The target is a glutaredoxin-related protein from a bacterial candidate phylum, and the sequence used here may be only one domain of it. Glutaredoxins are small proteins that typically handle thiol-disulfide chemistry.

Target sequence: MMRVIIYTTPTCRSCGVAKQFLAERGVGFTEYDISKDQKKMVELVSRTGRASVPIIEIDGDFIVGFDKHRLAKKLGLL

The binder is an antibody Fv, a VH paired with a VL. Residues are numbered sequentially along each chain, not by an antibody scheme.

Starting design, VH then VL: VH: EVKLLESGPGLVAPSESLSITCTISGFSVTKYSVSWIRQPPGKGLEWLGVIELDGETHFNSLFKSRLSITRDNSKSQVFLEMDSLQTDDTAMYYCAKMGLDDKNGYWGQGTSVTVSS VL: EIVMTQSPKFMSTSIGDRVNITCKATQNVGNFVTWYQQKPGQSPQALIFLNNIRLTGVPARFTGSGSGTDFTLTINNVKSEDLADYFCLQILTLPLTFGSGTKLEIK

Modelled complex:
């Protein structure tokens, strides 16, 4: 079972699209709202220098932003 | 110790291309994003683009058709290519780790590029 | 694209004074603003991260405040070494955009 984490904010429209993409394909995920978790927010911003939501972590590998094709490929759905 | 160092041509003729190398130590280019920024003489800062930790690139739309950013992970280097330079591309060019961890500012010292015939 | 309108463009002040530098964003950027200091002949150095987090070695007399669209960098008890250009930067979305800068001169 792949470990999928999505990092989001409440104002991130593409985060909603990413979550729907995962849900429609039966992929379980943990969501962190980085606006409510300062440690996670600082950690992710320290890597990219910006609020790079969504960030999707799959078994420790990071995908920055939502790209349907890249995400499907990483999840083995293609 | 985090260090970034830009190396570029100094002087470029109009319509020619620019290549700048950012040599990095103290962090992995596959774990942190690297941005390119420029500053025309006496003016403000312009963000040019970024190569993300996963290798994806994004460019400021004002420059998108002229820019390329690549990297060589084994040499810890990031490269900026810019085509069709004109005199208003004269600037100090910086590479930077915009993500901060425990110190303020991980910017290179910059490399001056003058576009003149 | 989010435009950061920075003011004032120039400020002349005396040692010991309090200085406010403002940035206004064309869209809500939450707390995703970084403040930079650029001393003459140097690269920019970050002072304040995520609106109100001082970086290591930044004196407590520098504070960031505001949220959403309106942001202020405050320098209390200005010192001679504060002679610099100051820039805000929004870090919410690409392209990253800087304010036009504030030149602080010390009388």
């Amino acid at each position: 079972m792949m470990r999928v984490i999505i990092y989001t904010t409440p104002t991130c429209r593409s985060c909603g699209v990413a979550k729907q993409f995962l849900a429609e394909r039966g992929v379980g995920f943990t969501e962190y709202d980085i606006s409510k978790d300062q440690k996670k927010m600082v950690e992710l911003v320290s890597r990219t220098g910006r609020a790079s939501v969504p960030i999707i972590e799959i078994d420790g590998d990071f995908i920055v932003g939502f790209d349907k094709h890249r995400l499907a490929k990483k999840l083995g759905l293609l | 110790e985090v260090k970034l160092l830009e190396s570029g041509p100094g002087l470029v003729a109009p319509s020619e291309s620019l290549s700048i190398t950012c040599t990095i130590s103290g962090f992995s280019v596959t774990k942190y994003s690297v941005s390119w920024i420029r500053q025309p003489p006496g003016k403000g800062l312009e963000w040019l683009g970024v190569i993300e930790l996963d290798g994806e690139t994004h460019f400021n739309s004002l420059f998108k058709s002229r820019l390329s950013i690549t990297r060589d992970n084994s040499k810890s280097q990031v490269f900026l290519e810019m085509d069709s330079l004109q005199t208003d591309d004269t600037a100090m060019y910086y590479c930077a780790k915009m993500g901060l961890d425990d110190k303020n500012g991980y910017w290179g010292q910059g490399t001056s590029v003058t576009v003149s015939s | 694209e989010i435009v950061m309108t920075q003011s004032p463009k120039f400020m002349s002040t005396s040692i010991g004074d309090r200085v406010n530098i403002t940035c206004k964003a064309t869209q809500n950027v939450g707390n995703f603003v970084t403040w930079y200091q650029q001393k003459p002949g140097q690269s920019p150095q970050a002072l304040i991260f995520l609106n109100n987090i001082r970086l290591t070695g930044v004196p407590a007399r520098f504070t960031g405040s505001g949220s959403g669209t309106d942001f202020t960098l405050t320098i209390n008890n200005v010192k001679s070494e504060d002679l610099a250009d100051y820039f805000c930067l929004q870090i919410l979305t690409l392209p990253l955009t800087f304010g036009s800068g504030t030149k602080l001169e010390i009388k």

The site on the target combines a helical stretch (M41, V42, V45, S46, R47, T48, and separately R70), a loop (G49, R50, A51) and a strand (F62, I63, V64). It offers greasy patches, exposed backbone and three arginines. In the starting model, VH reaches R47, V64 and R70 with CDR-H1 and CDR-H2, while VL covers M41, V45, R50 and A51. Structures and outcomes alike are computed: every effect below is an interface score from a structure prediction model, and no experiment has confirmed any of them.

Trial 1 is VH H58D + VH M98L, and the pair outperforms the starting design in silico, so it becomes the working design. H58, in CDR-H2, only grazes the target's R50, and D58 makes no steady contact. In CDR-H3, M98 and L98 both lightly touch the target's G49. Elsewhere, the backbone of VL L92 gains an H-bond to the target's S52. An acidic residue may suit the neighborhood of R50 better than histidine, but the contacts explain little of the gain.

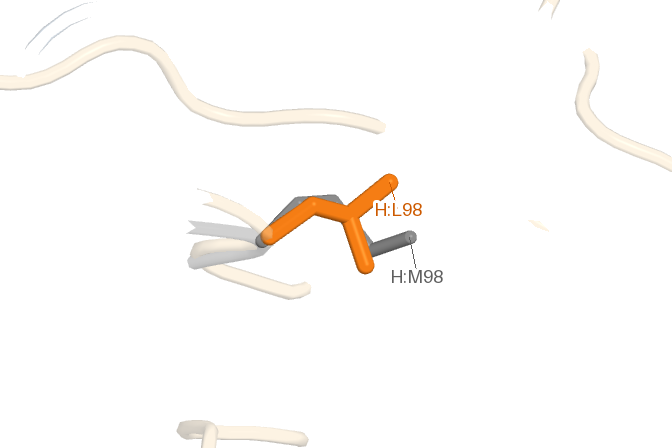
Close-up of VH M98L, with the old side chain in gray and the new one in orange; no target residue (these would be blue) is close enough to be drawn. Only one of the repeated predictions is pictured each time, with dashes for its possible hydrogen bonds; the text counts only contacts that most of the models share.

Trial 2 is VH G105I + VL G30L + VL I91V. It comes out behind in the prediction, and the working design stays. V91, in CDR-L3, keeps the backbone pairing with the target's A51 and packs against R50. I105 finds no steady contact, while L30, in CDR-L1, brushes the target's T9, T11 and S35. Leucine is a poor match for such polar neighbors, which may contribute. VH K97 and VL L92 also lose their H-bonds to the target's S46 and S52.

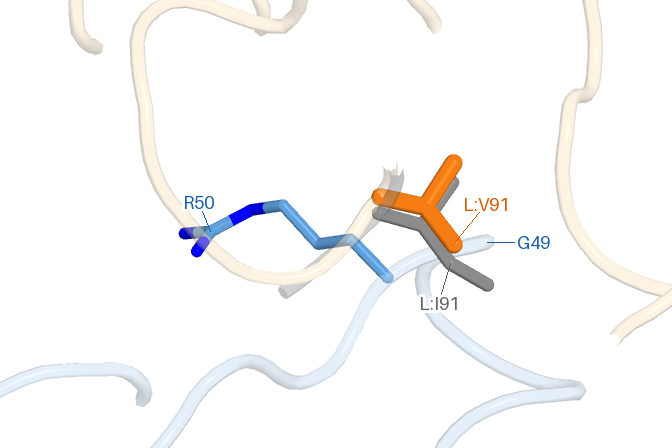
Close-up of VL I91V beside the target's G49 and R50.

Trial 3 is VL L50V + VL L92R + VL L94F, computed to be strongly unfavorable, so nothing is carried forward. R92 actually gains contacts, packing on the target's A51 and H-bonding to its backbone, and F94 still packs on R50 as L94 did. V50 loses a light touch on V42. One plausible cost is a positive charge at position 92 so close to the target's own R50, though the three changes can't be separated.

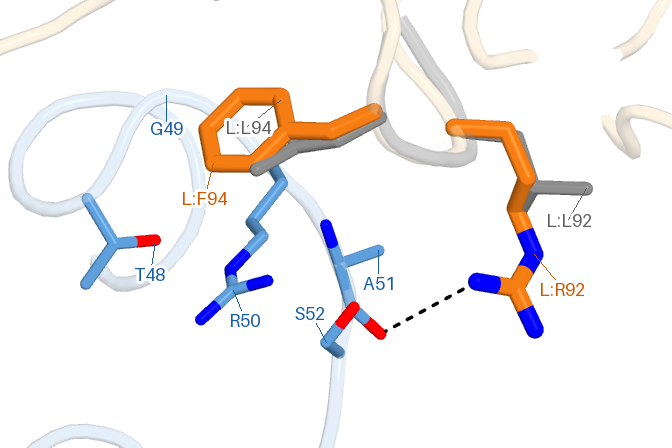
Close-up of VL L92R and L94F near the target's T48, G49, R50, A51 and S52.

Trial 4 is VH L98K + VH G99T, and it is predicted to destabilize the complex by a wide margin; the working design is kept. Both positions sit in CDR-H3, where L98 skims the target's G49 and G99 skims V45, S46 and G49. The model can't place either new side chain reliably. G99 lies close to the target, so added bulk may be hard to fit there.

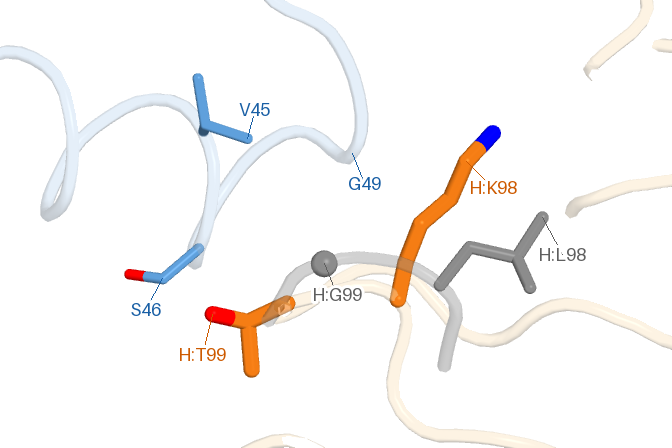
Close-up of VH L98K and G99T with the target's V45, S46 and G49.

Trial 5 is VH Y32R + VH G99K, which underperforms badly in silico and is dropped. Y32, in CDR-H1, packs on the target's S46 and R47. Swapping it for arginine trades an aromatic surface for a positive charge beside R47, a likely source of repulsion. Where the new residues would settle is unclear, and G99K may share the blame.

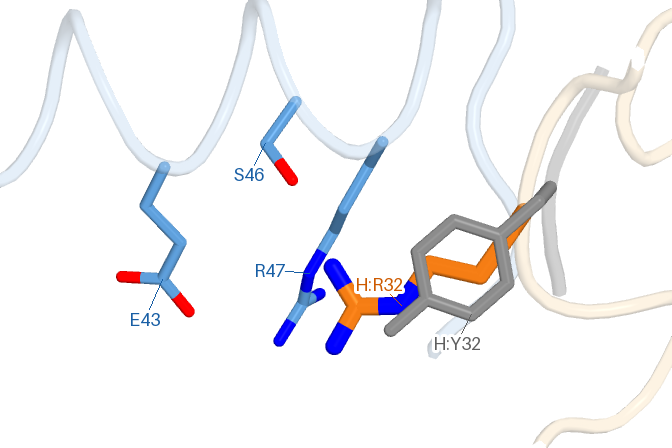
Close-up of VH Y32R with the target's E43, S46 and R47.

Trial 6 is VH L53N + VL L96Y. The prediction puts it far behind, and the working design stands. L53, in CDR-H2, packs on the target's F62, while L96, in CDR-L3, lightly touches G49 and R50. Asparagine is polar and offers F62 less greasy surface, which may be part of the problem. Neither new contact set can be read with confidence.

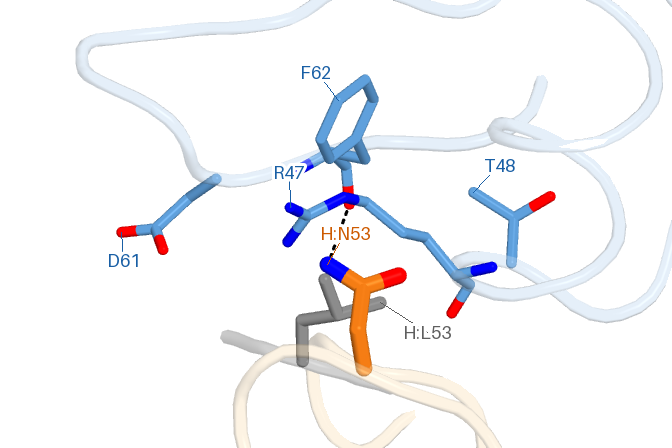
Close-up of VH L53N with the target's R47, T48, D61 and F62.

Trial 7 is VH K31E + VL L96I, computed to be highly unfavorable and not adopted. K31, in CDR-H1, sits lightly against the target's R47. On charge alone, glutamate there looks sensible, yet the result is poor. The modeled interface is too uncertain to say why, or which change matters more.

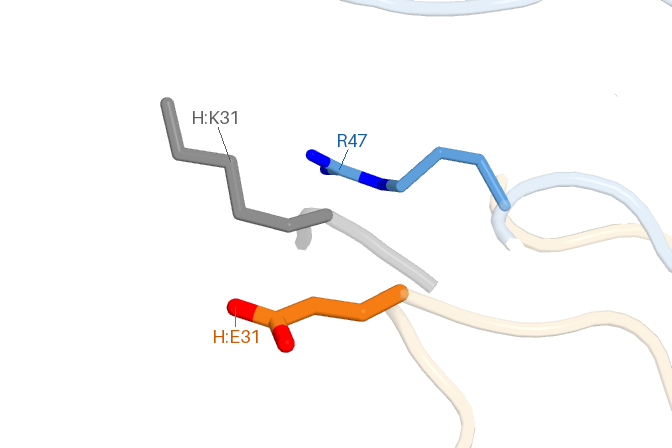
Close-up of VH K31E with the target's R47.

Trial 8 is VH G99L + VL F32I + VL L96V, and it is predicted to destabilize the complex severely, leaving the working design in place. F32, in CDR-L1, packs on the target's M41 and A51, and isoleucine gives up its aromatic ring. G99L again adds bulk where glycine passes close to V45, S46 and G49. Either could hurt, but no reliable new arrangement emerges to decide between them.

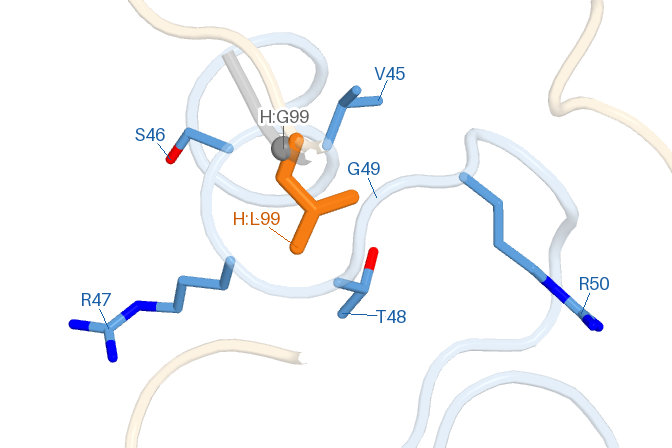
Close-up of VH G99L, laid onto the earlier design's pose, with the target's V45, S46, R47, T48, G49 and R50.

Trial 9 is VH L53W + VL I91N, which falls far behind in the prediction; the working design is unchanged. L53 packs on the target's F62, and I91 pairs backbone to backbone with A51. Tryptophan is greasy but much larger than leucine, so size may be the trouble at 53. Asparagine replaces a greasy side chain at 91. The new contacts remain unresolved.

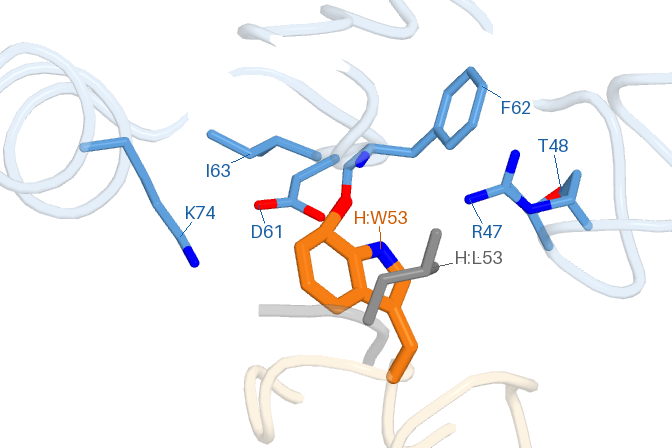
Close-up of VH L53W with the target's R47, T48, D61, F62, I63 and K74.

Trial 10 is VH G99R + VH L100F + VL L94F, and it greatly underperforms the working design in silico, so it is set aside. In CDR-H3, G99 and L100 both run lightly along the target's V45 and S46. Arginine and phenylalanine make that stretch bulkier, a plausible source of crowding. L94 packs on R50 beforehand; what F94 does here can't be trusted.

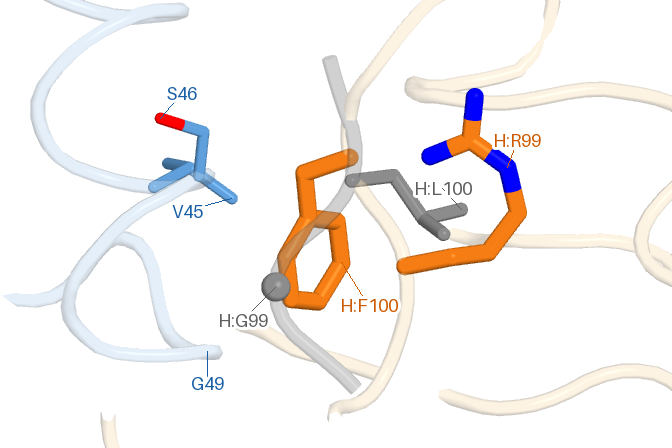
Close-up of VH G99R and L100F, laid onto the earlier design's pose, with the target's V45, S46 and G49.

Trial 11 is VH E52Y + VH L100I. It comes out ahead in the prediction and becomes the working design. E52, in CDR-H2, has only a light touch on the target's T48 and V64 by this stage. Y52 packs on T48, R50 and V64 and H-bonds to R50. A tyrosine can offer both an aromatic face and a polar group, which fits this mixed patch. I100 keeps just a light contact with S46, and VL L92 loses its H-bond to S52. The new contacts favor Y52 as the main contributor, without proving it.

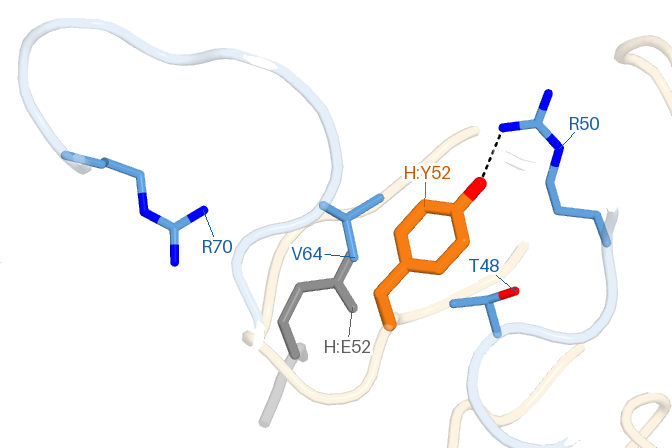
Close-up of VH E52Y with the target's T48, R50, V64 and R70.

Trial 12 is VH Y52S + VH K97Y, computed to be far less favorable, and the working design holds. Serine is too small to replace the packing of Y52 on the target's T48, R50 and V64, which probably counts against it. K97, in CDR-H3, only grazes S46 beforehand. No dependable placement is found for either replacement.

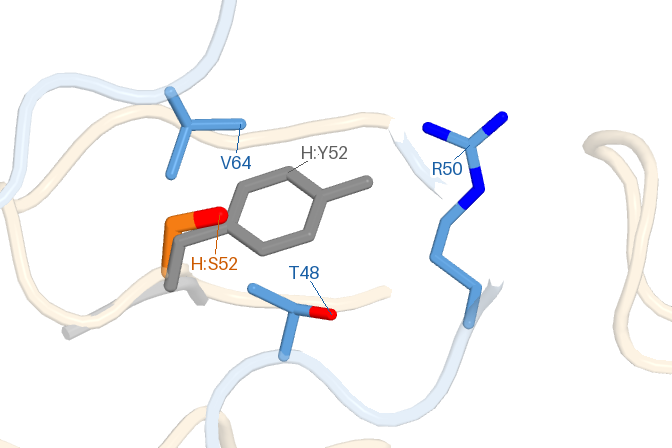
Close-up of VH Y52S, laid onto the earlier design's pose, with the target's T48, R50 and V64.

Trial 13 is VH K31L + VH D54E, and it is predicted to destabilize the complex heavily; it is not carried forward. D54, in CDR-H2, forms a salt bridge with the target's R70, H-bonds to the backbone of V64, and uses its own backbone to H-bond to R70. E54 keeps the salt bridge but loses both H-bonds. L31 also loses the backbone H-bond that K31 makes to R47. The same charge on a longer side chain seems not to be enough, even though D58 gains a salt bridge with R50.

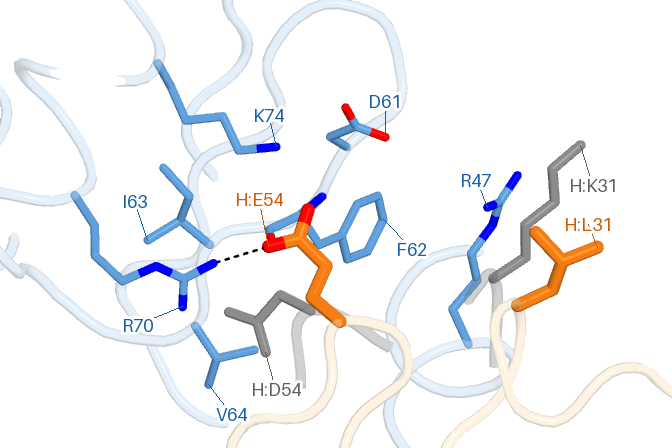
Close-up of VH K31L and D54E with the target's R47, D61, F62, I63, V64, R70 and K74.

Trial 14 is VH Y52H + VH I100P, which underperforms in silico, so the working design remains. H52 still packs on the target's V64 but gives up T48 and R50, including the H-bond to R50. Histidine's smaller ring may simply cover less. P100 touches S46 as lightly as I100 does, and new H-bonds from K97 and G99 to S46 don't rescue the score.

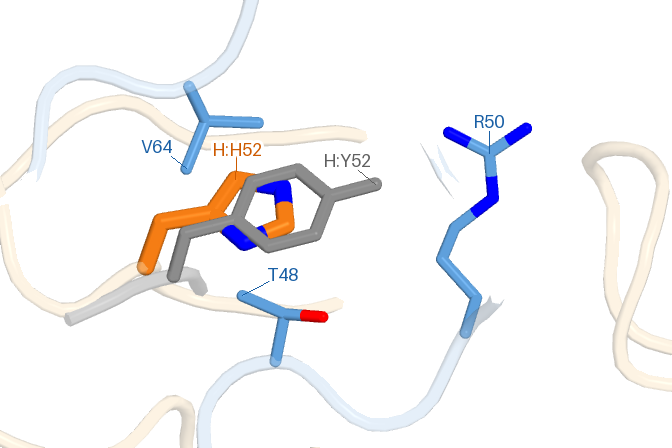
Close-up of VH Y52H with the target's T48, R50 and V64.

Trial 15 is VH K31R + VL F49I + VL I91K, placed far behind by the prediction and rejected. I91 packs on the target's R50, so lysine there sets two positive charges close together, a probable penalty. F49, a framework residue, packs on V45, and isoleucine loses the aromatic ring. K31R keeps its charge. The model is unsure of all three new side chains.

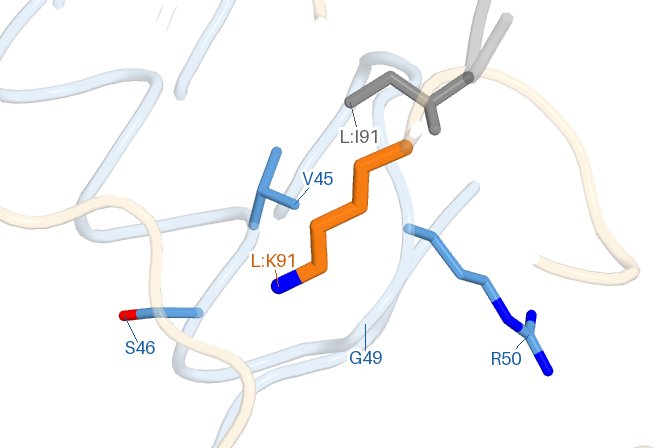
Close-up of VL I91K with the target's V45, S46, G49 and R50.

Trial 16 is VH D101E + VL L94F + VL L96W. It is computed to be markedly unfavorable, and the working design is retained. L94 packs on the target's R50 and L96 touches G49 and R50, so two larger aromatic rings may overfill this small area. D101, in CDR-H3, only grazes S46. With no trustworthy new contacts, that remains a guess.

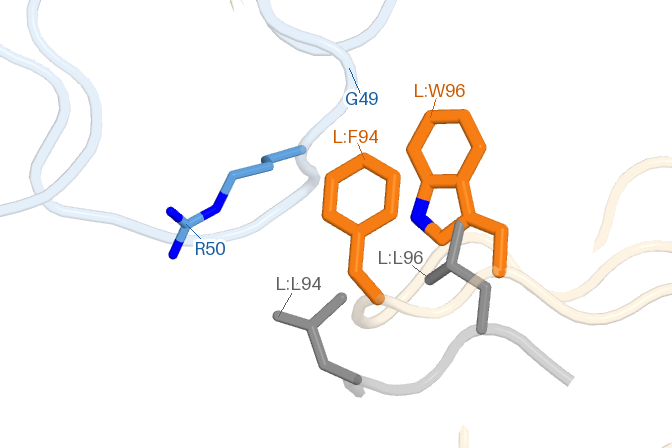
Close-up of VL L94F and L96W with the target's G49 and R50.

Trial 17 is VH D54F + VL F49V, and the pair is predicted to destabilize the complex strongly, so it goes no further. F54 packs well on the target's F62, I63 and V64 but has no charge to offer R70, and the salt bridge and H-bonds of D54 vanish. V49 loses contact with V45. D58 picks up salt bridges with R50 and R70, but greasy packing and a relocated charge don't appear to compensate.

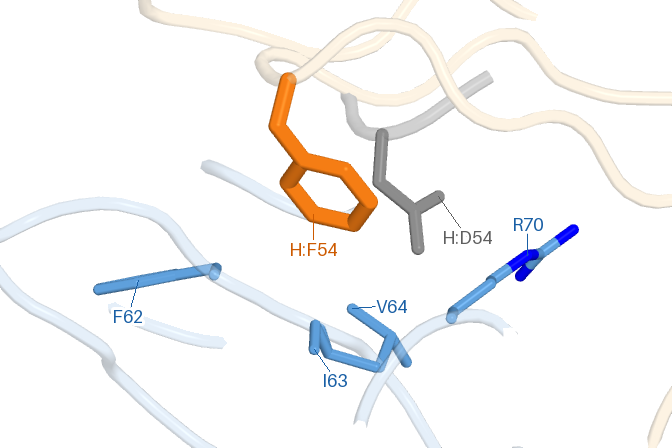
Close-up of VH D54F with the target's F62, I63, V64 and R70.

Trial 18 is VH E56G + VL N52T + VL L92F, which outperforms the working design in silico and replaces it. E56, in CDR-H2, gives up a salt bridge with the target's R70, and G56 merely grazes that residue. D54 still holds R70, so E56 may have been partly redundant. D58 now forms a salt bridge with R50, and S33 gains an H-bond to the backbone of T48. T52 touches nothing steadily, and F92 only skims A51, so the credit stays shared.

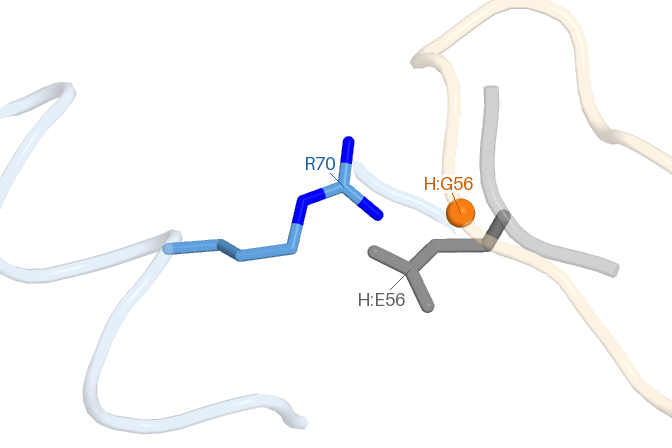
Close-up of VH E56G with the target's R70.

The overall best is therefore the design from trial 18. It carries H58D, M98L, E52Y, L100I and E56G in VH, and N52T and L92F in VL. It is predicted to be far better than the starting design, with moderate confidence in the modeled interface.

Final design, VH then VL: VH: EVKLLESGPGLVAPSESLSITCTISGFSVTKYSVSWIRQPPGKGLEWLGVIYLDGGTDFNSLFKSRLSITRDNSKSQVFLEMDSLQTDDTAMYYCAKLGIDDKNGYWGQGTSVTVSS VL: EIVMTQSPKFMSTSIGDRVNITCKATQNVGNFVTWYQQKPGQSPQALIFLNTIRLTGVPARFTGSGSGTDFTLTINNVKSEDLADYFCLQIFTLPLTFGSGTKLEIK

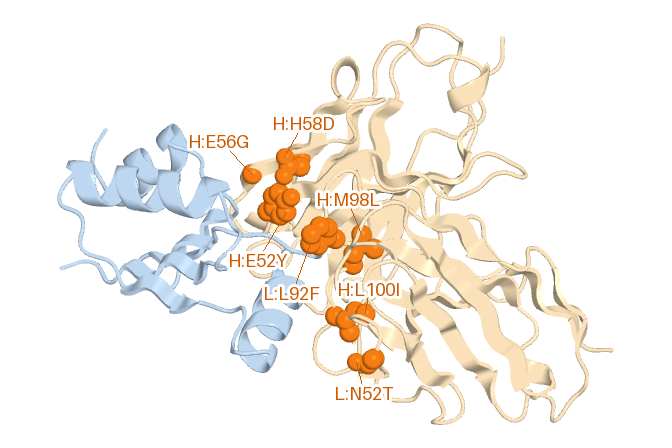
The whole final complex, with the target in pale blue, the binder in pale orange, and the side chains that differ from the start as orange spheres.

What does this target want from a binder? In VH, the predictions favor a short acid at 54 for the target's R70 and the V64 backbone; neither glutamate nor phenylalanine holds up there, though each was tried with a partner change. At 52 they favor tyrosine, which reaches R50 and V64, over serine or histidine. An acid at 58 can pair with R50, but that salt bridge also appears in losing designs, so it isn't sufficient alone. Leucine at 53 suits F62 better than asparagine or tryptophan do, and Y32 and K31 look worth keeping beside R47.

In VL, keep the aromatics F32 and F49 against M41, A51 and V45, and a greasy residue at 91 near R50 and A51. Leucine at 94 and 96 is the safer choice, since every replacement tried there sits in a losing combination.

Avoid extra positive charge near R47 and R50, and leave VH G99 as glycine: threonine, lysine, leucine and arginine all appear only in designs that fall far behind. Most changes came in groups, so treat these as leanings of the model rather than isolated effects. Above all, a new contact isn't automatically a gain; several losing designs add contacts while giving up better-matched ones.